Scientist: The target is a DUF4435 domain-containing protein from Cyanobacteriota: MSEIKKTIEKSKLIIGEGKEDVILFSQLIEYLEINDIQVIDYEGKDNLNNYLKTLPLIPGFSNLRSLGIARDADESFDDASKSIEGSLRRHKLNEIENLKIEKFILPDNSSPGMLEDLCLKSIHTDEISCIEDFFQCIETSTSRKSNKISKAKIYAWLSTQEHPDKRLGAAAQAGYIKWDNEAFKELTNFIKNL

The starting design is an 82-residue minibinder: MSEEEEEEEARRAMAELEREYREIAEEIERASPEEVEKFRERVRKIREKYGEDLSKNRRIRQYFEILEDIVLEEIEKLARRR

In silico complex, binder last:
């Protein structure tokens, strides 16, 4: 049996890389009291091109008026932007009349990085300083350094919360993320203007 | 015809196109290479069915061409699975 793909049920759609992205975007959308945006994941950065290729076959696409595409910048905002634009052009999505298409390249639509970098910017400076001291202490004692430091810092921060075993999305649902923080300004604008 | 009636007719046609091509794509997933001509014929019938809509409505034509390209590619992949 083929896996059932989620249908498009609203006039605005944001697609995100994975479950944590979807939960975080959905929580921010709810905080903003917006009711006409649906969020679906495309199940990993390697699937974005194929998702865009088959997106017009998903039930409800013909009624879609706005499409938001989110992905991490990783090492380069420009490369991520060009990759999305190339996929849109290859699959002719940019040619569809009356379909507004917008990109949001995490963390802030300009910098390299990922979802975790956005969330770290929203954490109080005193807490971040403690977390950075923790990793410095471990590095000094052991010479170990994480090659995924943004994820490691978020995991460390999550472990200090009342319920220390929550993943980032569940933490957002529990109210650990403060959406009024200035760090979310660019993402908020992307959502409001979709 | 009023603008509201034309928009509703176009939206209905686009929804039907989506359904027809989605069904073809789903059937191809379970099909064998011997069924390739069946799917080619269904694509031709869709083009005939919507010919007037395609000639008079640019939005319907753009959507149809995208869907047709997707499905024709899947049909050619099926043909190569011998």
């Amino acid at each position: 049996m083929s896996e059932i793909k989620k249908t498009i049920e609203k006039s605005k759609l944001i697609i995100g890389e994975g479950k944590e992205d979807v939960i975080l975007f959905s929580q921010l959308i709810e905080y903003l009291e917006i009711n006409d945006i649906q969020v679906i994941d495309y199940e990993g950065k390697d699937n974005l091109n194929n998702y865009l290729k088959t997106l017009p076959l998903i039930p409800g696409f013909s009624n879609l008026r706005s499409l938001g595409i989110a992905r991490d910048a990783d090492e380069s905002f420009d490369d991520a932007s060009k990759s999305i634009e190339g996929s849109l052009r290859r699959h002719k999505l940019n040619e569809i009349e009356n379909l507004k298409i917008e990109k949001f390249i995490l963390p802030d639509n300009s910098s390299p990085g990922m979802l975790e970098d956005l969330c770290l910017k929203s954490i109080h400076t005193d807490e971040i300083s403690c977390i950075e001291d923790f990793f410095q202490c471990i590095e000094t004692s052991t010479s170990r350094k994480s090659n995924k430091i943004s994820k490691a810092k978020i995991y460390a921060w999550l472990s200090t919360q009342e319920h220390p075993d929550k993943r980032l999305g569940a933490a957002a649902q529990a109210g650990y993320i403060k959406w009024d923080n200035e760090a979310f300004k660019e993402l908020t604008n992307f959502i409001k203007n979709l | 015809m009023s603008e509201e009636e034309e928009e509703e007719e176009a939206r209905r046609a686009m929804a039907e196109l989506e359904r027809e091509y989605r069904e073809i794509a789903e059937e191809i997933e379970r099909a064998s290479p011997e069924e390739v001509e069946k799917f080619r014929e269904r694509v031709r019938k869709i083009r005939e069915k919507y010919g007037e809509d395609l000639s008079k409505n640019r939005r319907i034509r753009q959507y149809f061409e995208i869907l047709e390209d997707i499905v024709l590619e899947e049909i050619e992949k099926l043909a190569r699975r011998r």

Where is the site?

Colleague: It includes target M1, much of K53 to R65, and much of H91 to N98, spanning helices and loops. All structures and binding outcomes here are computed rather than measured.

Scientist: Do the binder mutations Y63→F and D69→G make it tighter or looser?

Colleague: Neither; predicted affinity is about the same, so the start stays. Neither design has a reliable pose to read contacts from.

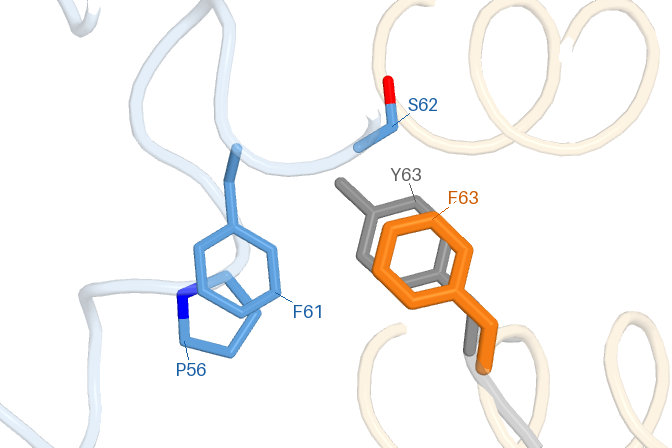
Y63→F near target P56, F61 and S62, with the old side chain gray, the new one orange and target residues blue. The close-ups each come from a single predicted structure, whose polar contacts are dashed; the description keeps to bonds found in a majority of the models.

Scientist: How does E73→Y compare with the start?

Colleague: It falls short in the prediction and is dropped. With no dependable pose, the reason is unclear.

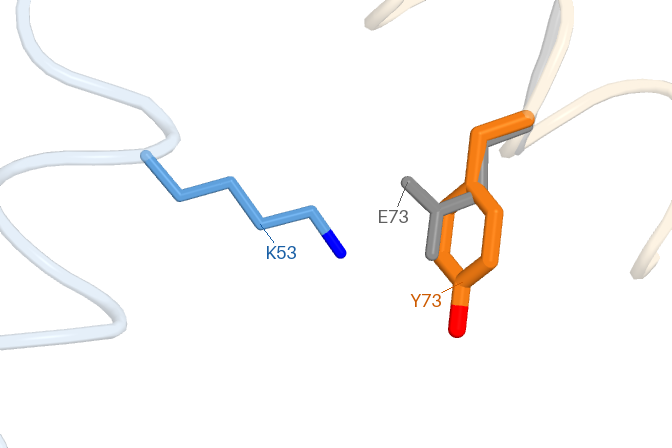
E73→Y near target K53.

Scientist: Would R22→K, E29→Q and L67→V improve, impair or maintain binding?

Colleague: They are expected to impair it, so the start stays. Again, there are no trustworthy contacts to explain why.

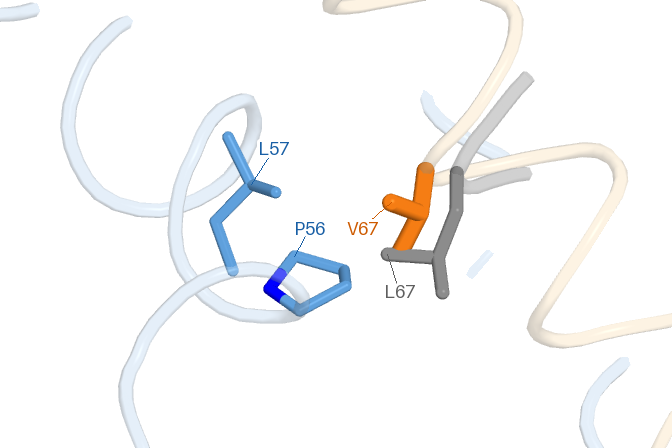
L67→V near target P56 and L57.

Scientist: Is a mutant with E18→S and L67→V tighter or looser?

Colleague: Tighter, as modelled, and it becomes the best design so far. A clear pose emerges, with V67 against target P56 and L57, and S18 grazing both. Smaller side chains may let this hydrophobic patch approach, though neither mutation is tested alone.

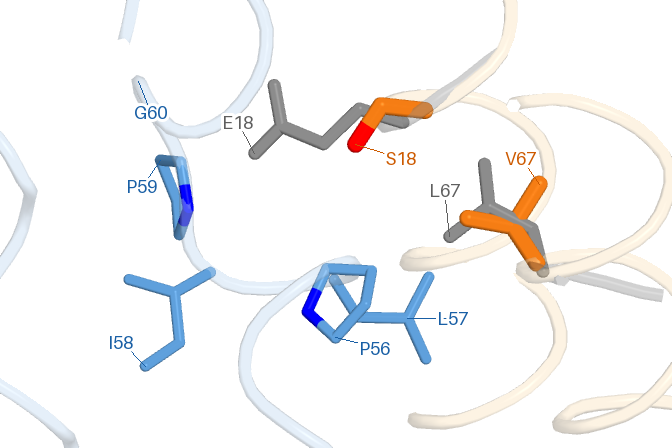
E18→S and L67→V near target P56 to G60.

Scientist: Binder R11 rests on target N63, near the similarly charged R65, and binder I66 on target P56, K92 and I96. How does R11→N with I66→F compare?

Colleague: It falls far short in predicted affinity and is discarded. The pose becomes uncertain. Asparagine may lack the reach, or phenylalanine may be too bulky.

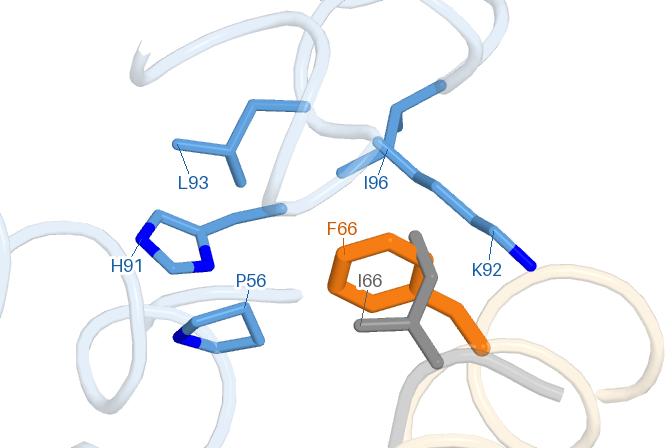
I66→F near target P56, K92 and I96.

Scientist: Binder D69 forms a salt bridge with target K92. What should D69→G do to binding?

Colleague: It is predicted to improve it, and is kept. G69 makes no lasting contact, while binder E7 gains a hydrogen bond to target N98 and binder E29 leaves target M1. Perhaps the binder settles differently. This mutation brought no gain alongside Y63→F earlier, possibly because that design lacked a settled pose.

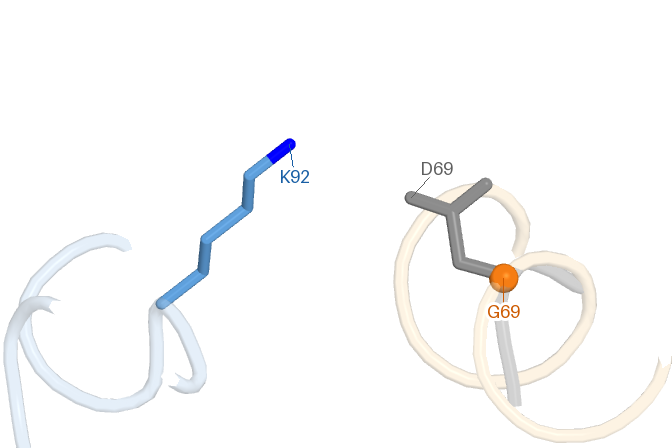
D69→G near target K92.

Scientist: Binder A15 brushes target S62, binder R59 hydrogen-bonds to target E97's backbone, and binder Q62 grazes target E95 and E97. Tighter or looser with A15→G, R59→Q and Q62→F?

Colleague: Tighter by prediction, so all three carry forward. G15 still brushes target S62, F62 grazes target E95, and Q59 lies against target E97 and hydrogen-bonds to N98. Binder R11 also gains a hydrogen bond to that asparagine's backbone. Better anchoring of this loop may help, but no single mutation can take credit.

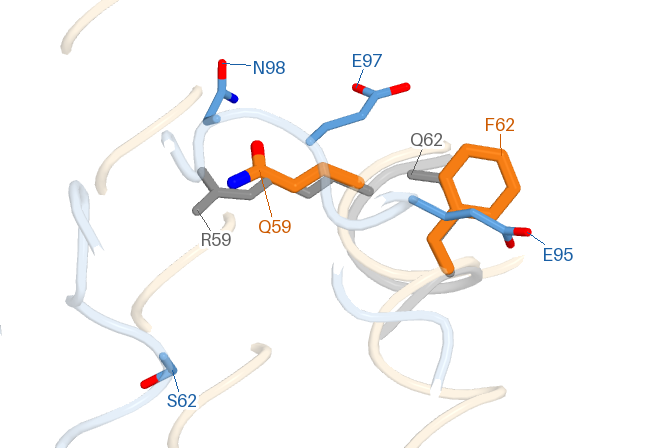
R59→Q and Q62→F near target S62, E95, E97 and N98.

Scientist: Binder Y63 sits against target P56 and F61, hydrogen-bonding to the proline's backbone. How does Y63→F alone compare with the best design so far?

Colleague: It outperforms it in the prediction and is kept. F63 retains the packing, and binder R11 gains a backbone hydrogen bond to target S62. In this pose, the nonpolar patch seems to prefer a ring with no hydroxyl to bury.

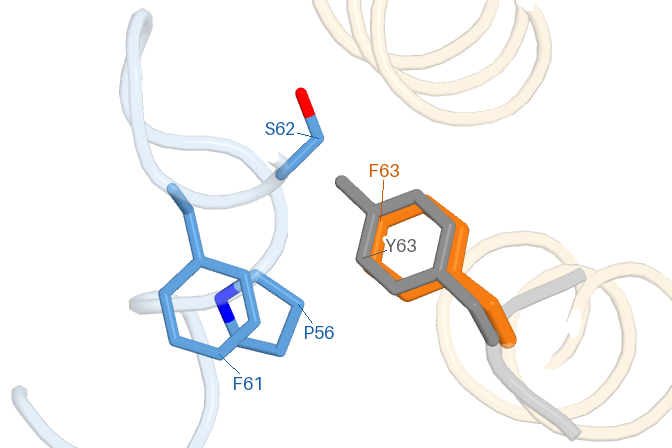
Y63→F near target P56, F61 and S62.

Scientist: Binder Q59 now just leans on target E97. Does Q59→R improve, impair or maintain binding?

Colleague: It is expected to maintain it, so Q59 stays. Arginine lies against target E97 and N98 without a salt bridge, which may be why its charge adds little.

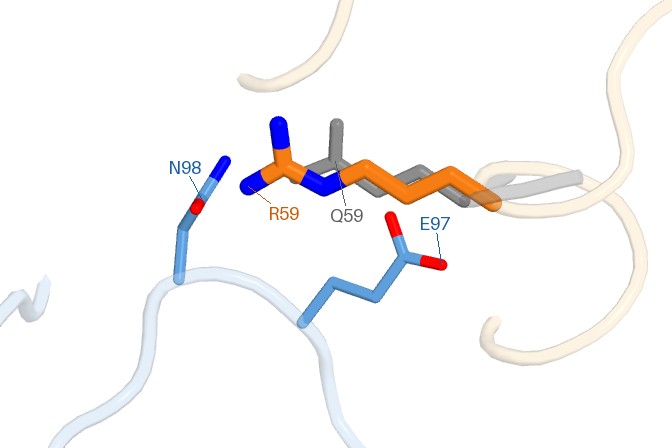
Q59→R near target E97 and N98.

Scientist: Binder R11 hydrogen-bonds to the target backbone at S62, L64 and N98 and rests on R65. Binder I66 still meets target P56, K92 and I96. Is R11→Q with I66→Q tighter or looser?

Colleague: Far looser, as computed, and it is discarded. No reliable pose remains. Glutamine may fail to replace arginine's hydrogen bonds, isoleucine's hydrophobic packing, or both.

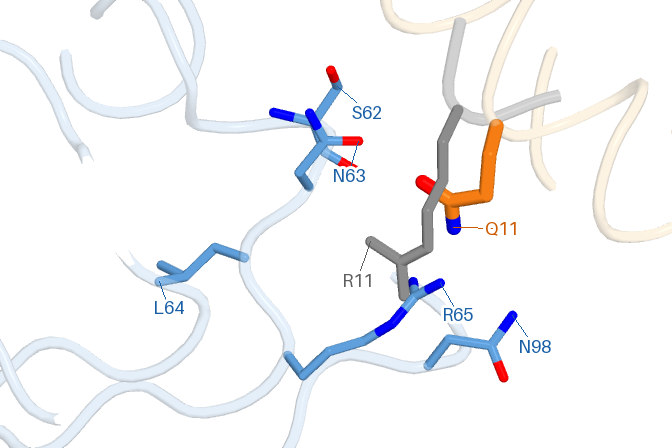
R11→Q near target S62 to R65 and N98.

Scientist: Binder E7 has a salt bridge to target R65, and both packs against and hydrogen-bonds to target N98. How does E7→R compare?

Colleague: Its predicted affinity falls short, so E7 stays. R7 only skims target N98, and binder R11 loses its hydrogen bonds to the target's S62 and L64 backbone and its packing against R65. Repulsion from R65 probably unsettles the area.

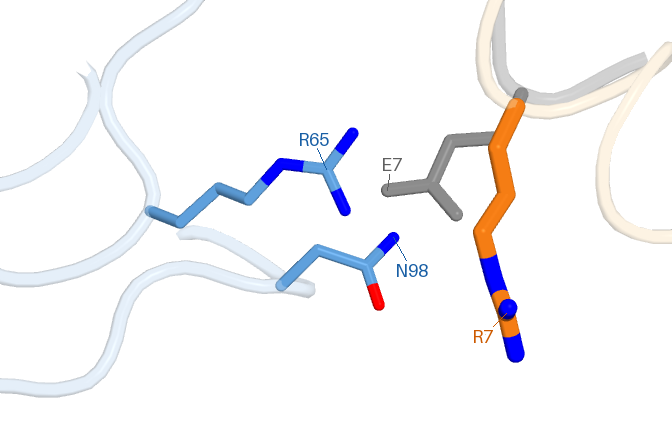
E7→R near target R65 and N98.

Scientist: Binder E29 touches target M1 and hydrogen-bonds to the backbone of M1 and S2. What is your estimate for E29→N?

Colleague: Modelled binding is about the same, so E29 stays. N29 keeps the contacts with target M1 but loses S2, suggesting that bond and the charge matter little.

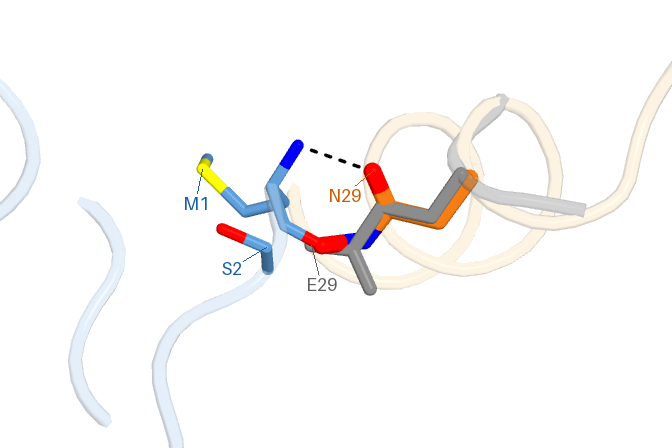
E29→N near target M1 and S2.

Scientist: Binder S18 hydrogen-bonds to target P56's backbone. Is the S18→Y mutant tighter or looser?

Colleague: Much looser in the prediction, so S18 stays. The mutant cannot be placed with confidence. Tyrosine probably does not fit where serine approaches the backbone so closely.

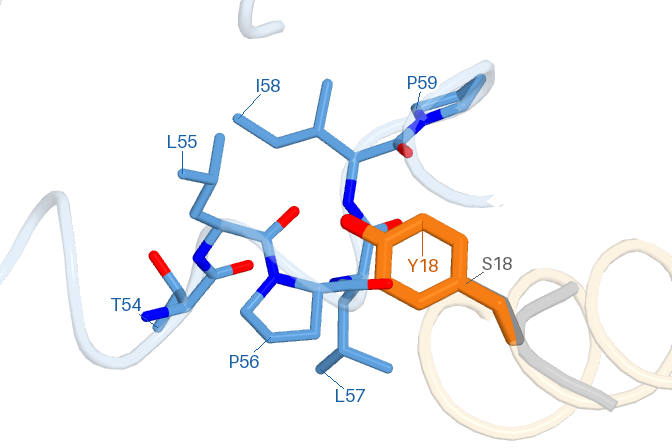
S18→Y, laid onto the earlier design's pose, near target T54 to P59.

Scientist: Binder E7 engages target R65 and N98, and binder Q59 touches target E97. How does E7→D with Q59→R compare?

Colleague: It is predicted to outperform the best design so far, and both are kept. D7 preserves the salt bridge and hydrogen bond, R59 meets target E97 and N98, and binder F62 now settles against target K92, E95 and I96. Since Q59→R alone changed little, the shorter acid probably helps, by itself or together with R59.

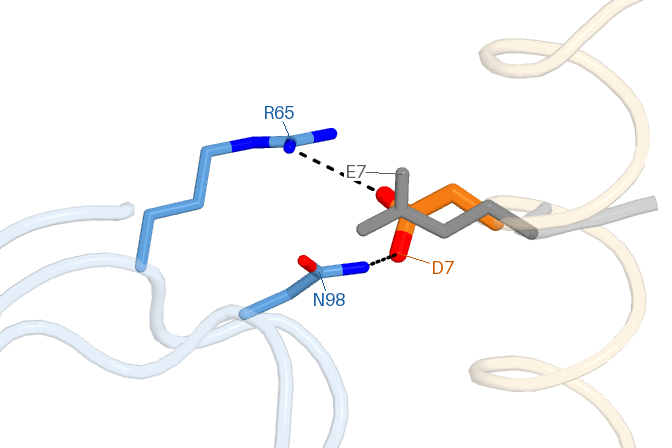
E7→D near target R65 and N98.

Scientist: Binder E16 and L17 make no persistent contact, while I66 meets target P56, K92 and I96. Would E16→M, L17→I and I66→L improve, impair or maintain binding?

Colleague: They are expected to improve it, and are kept. M16 and I17 have no steady contacts either, and L66 touches target P56 and I96 but no longer K92. Leucine may fit that nonpolar pair better, but its effect is not isolated.

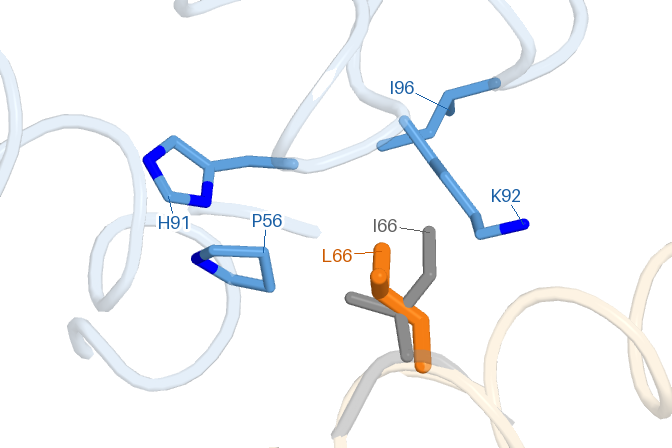
I66→L near target P56, H91, K92 and I96.

Scientist: Which design is best overall?

Colleague: That last mutant, with a confidently modelled interface and far better predicted binding than the start: MSEEEEDEEARRAMGMISREYREIAEEIERASPEEVEKFRERVRKIREKYGEDLSKNRRIRFFFELVEGIVLEEIEKLARRR

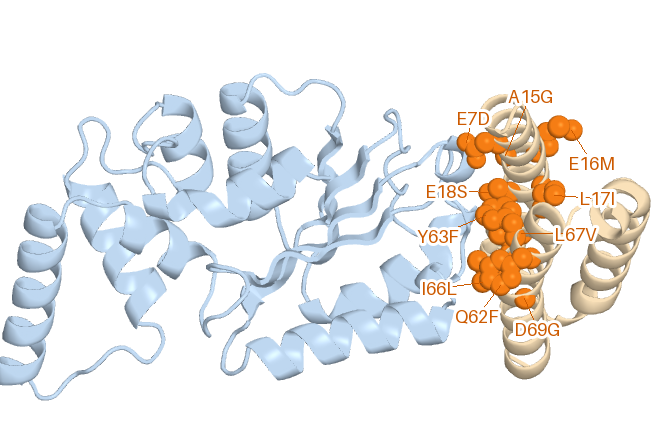
The final complex, with the target pale blue, the binder pale orange and side chains that differ from the start as orange spheres.

Scientist: So what does this target want from a binder?

Colleague: The predictions favor a hydrophobic face on the binder's third helix: F63, L66, V67 and I70 around target P56, L57, F61 and I96, with binder F62 against target K92, E95 and I96. Beside it, binder E73 forms a salt bridge with target K53.

On the first helix, they favor a short acid at 7 for target R65, arginine at 11 to hydrogen-bond to the target backbone, and a small serine at 18 beside target P56. Binder R22 also bonds to target L57's backbone, though it is never mutated alone. Binder positions 29 and 59 tolerate some change, and glycine at 69 is preferred to a salt-bridging aspartate once the pose is established.

They disfavor a positive charge at binder position 7, tyrosine at 18 or 73, and replacing R11 while putting an aromatic or polar side chain at 66.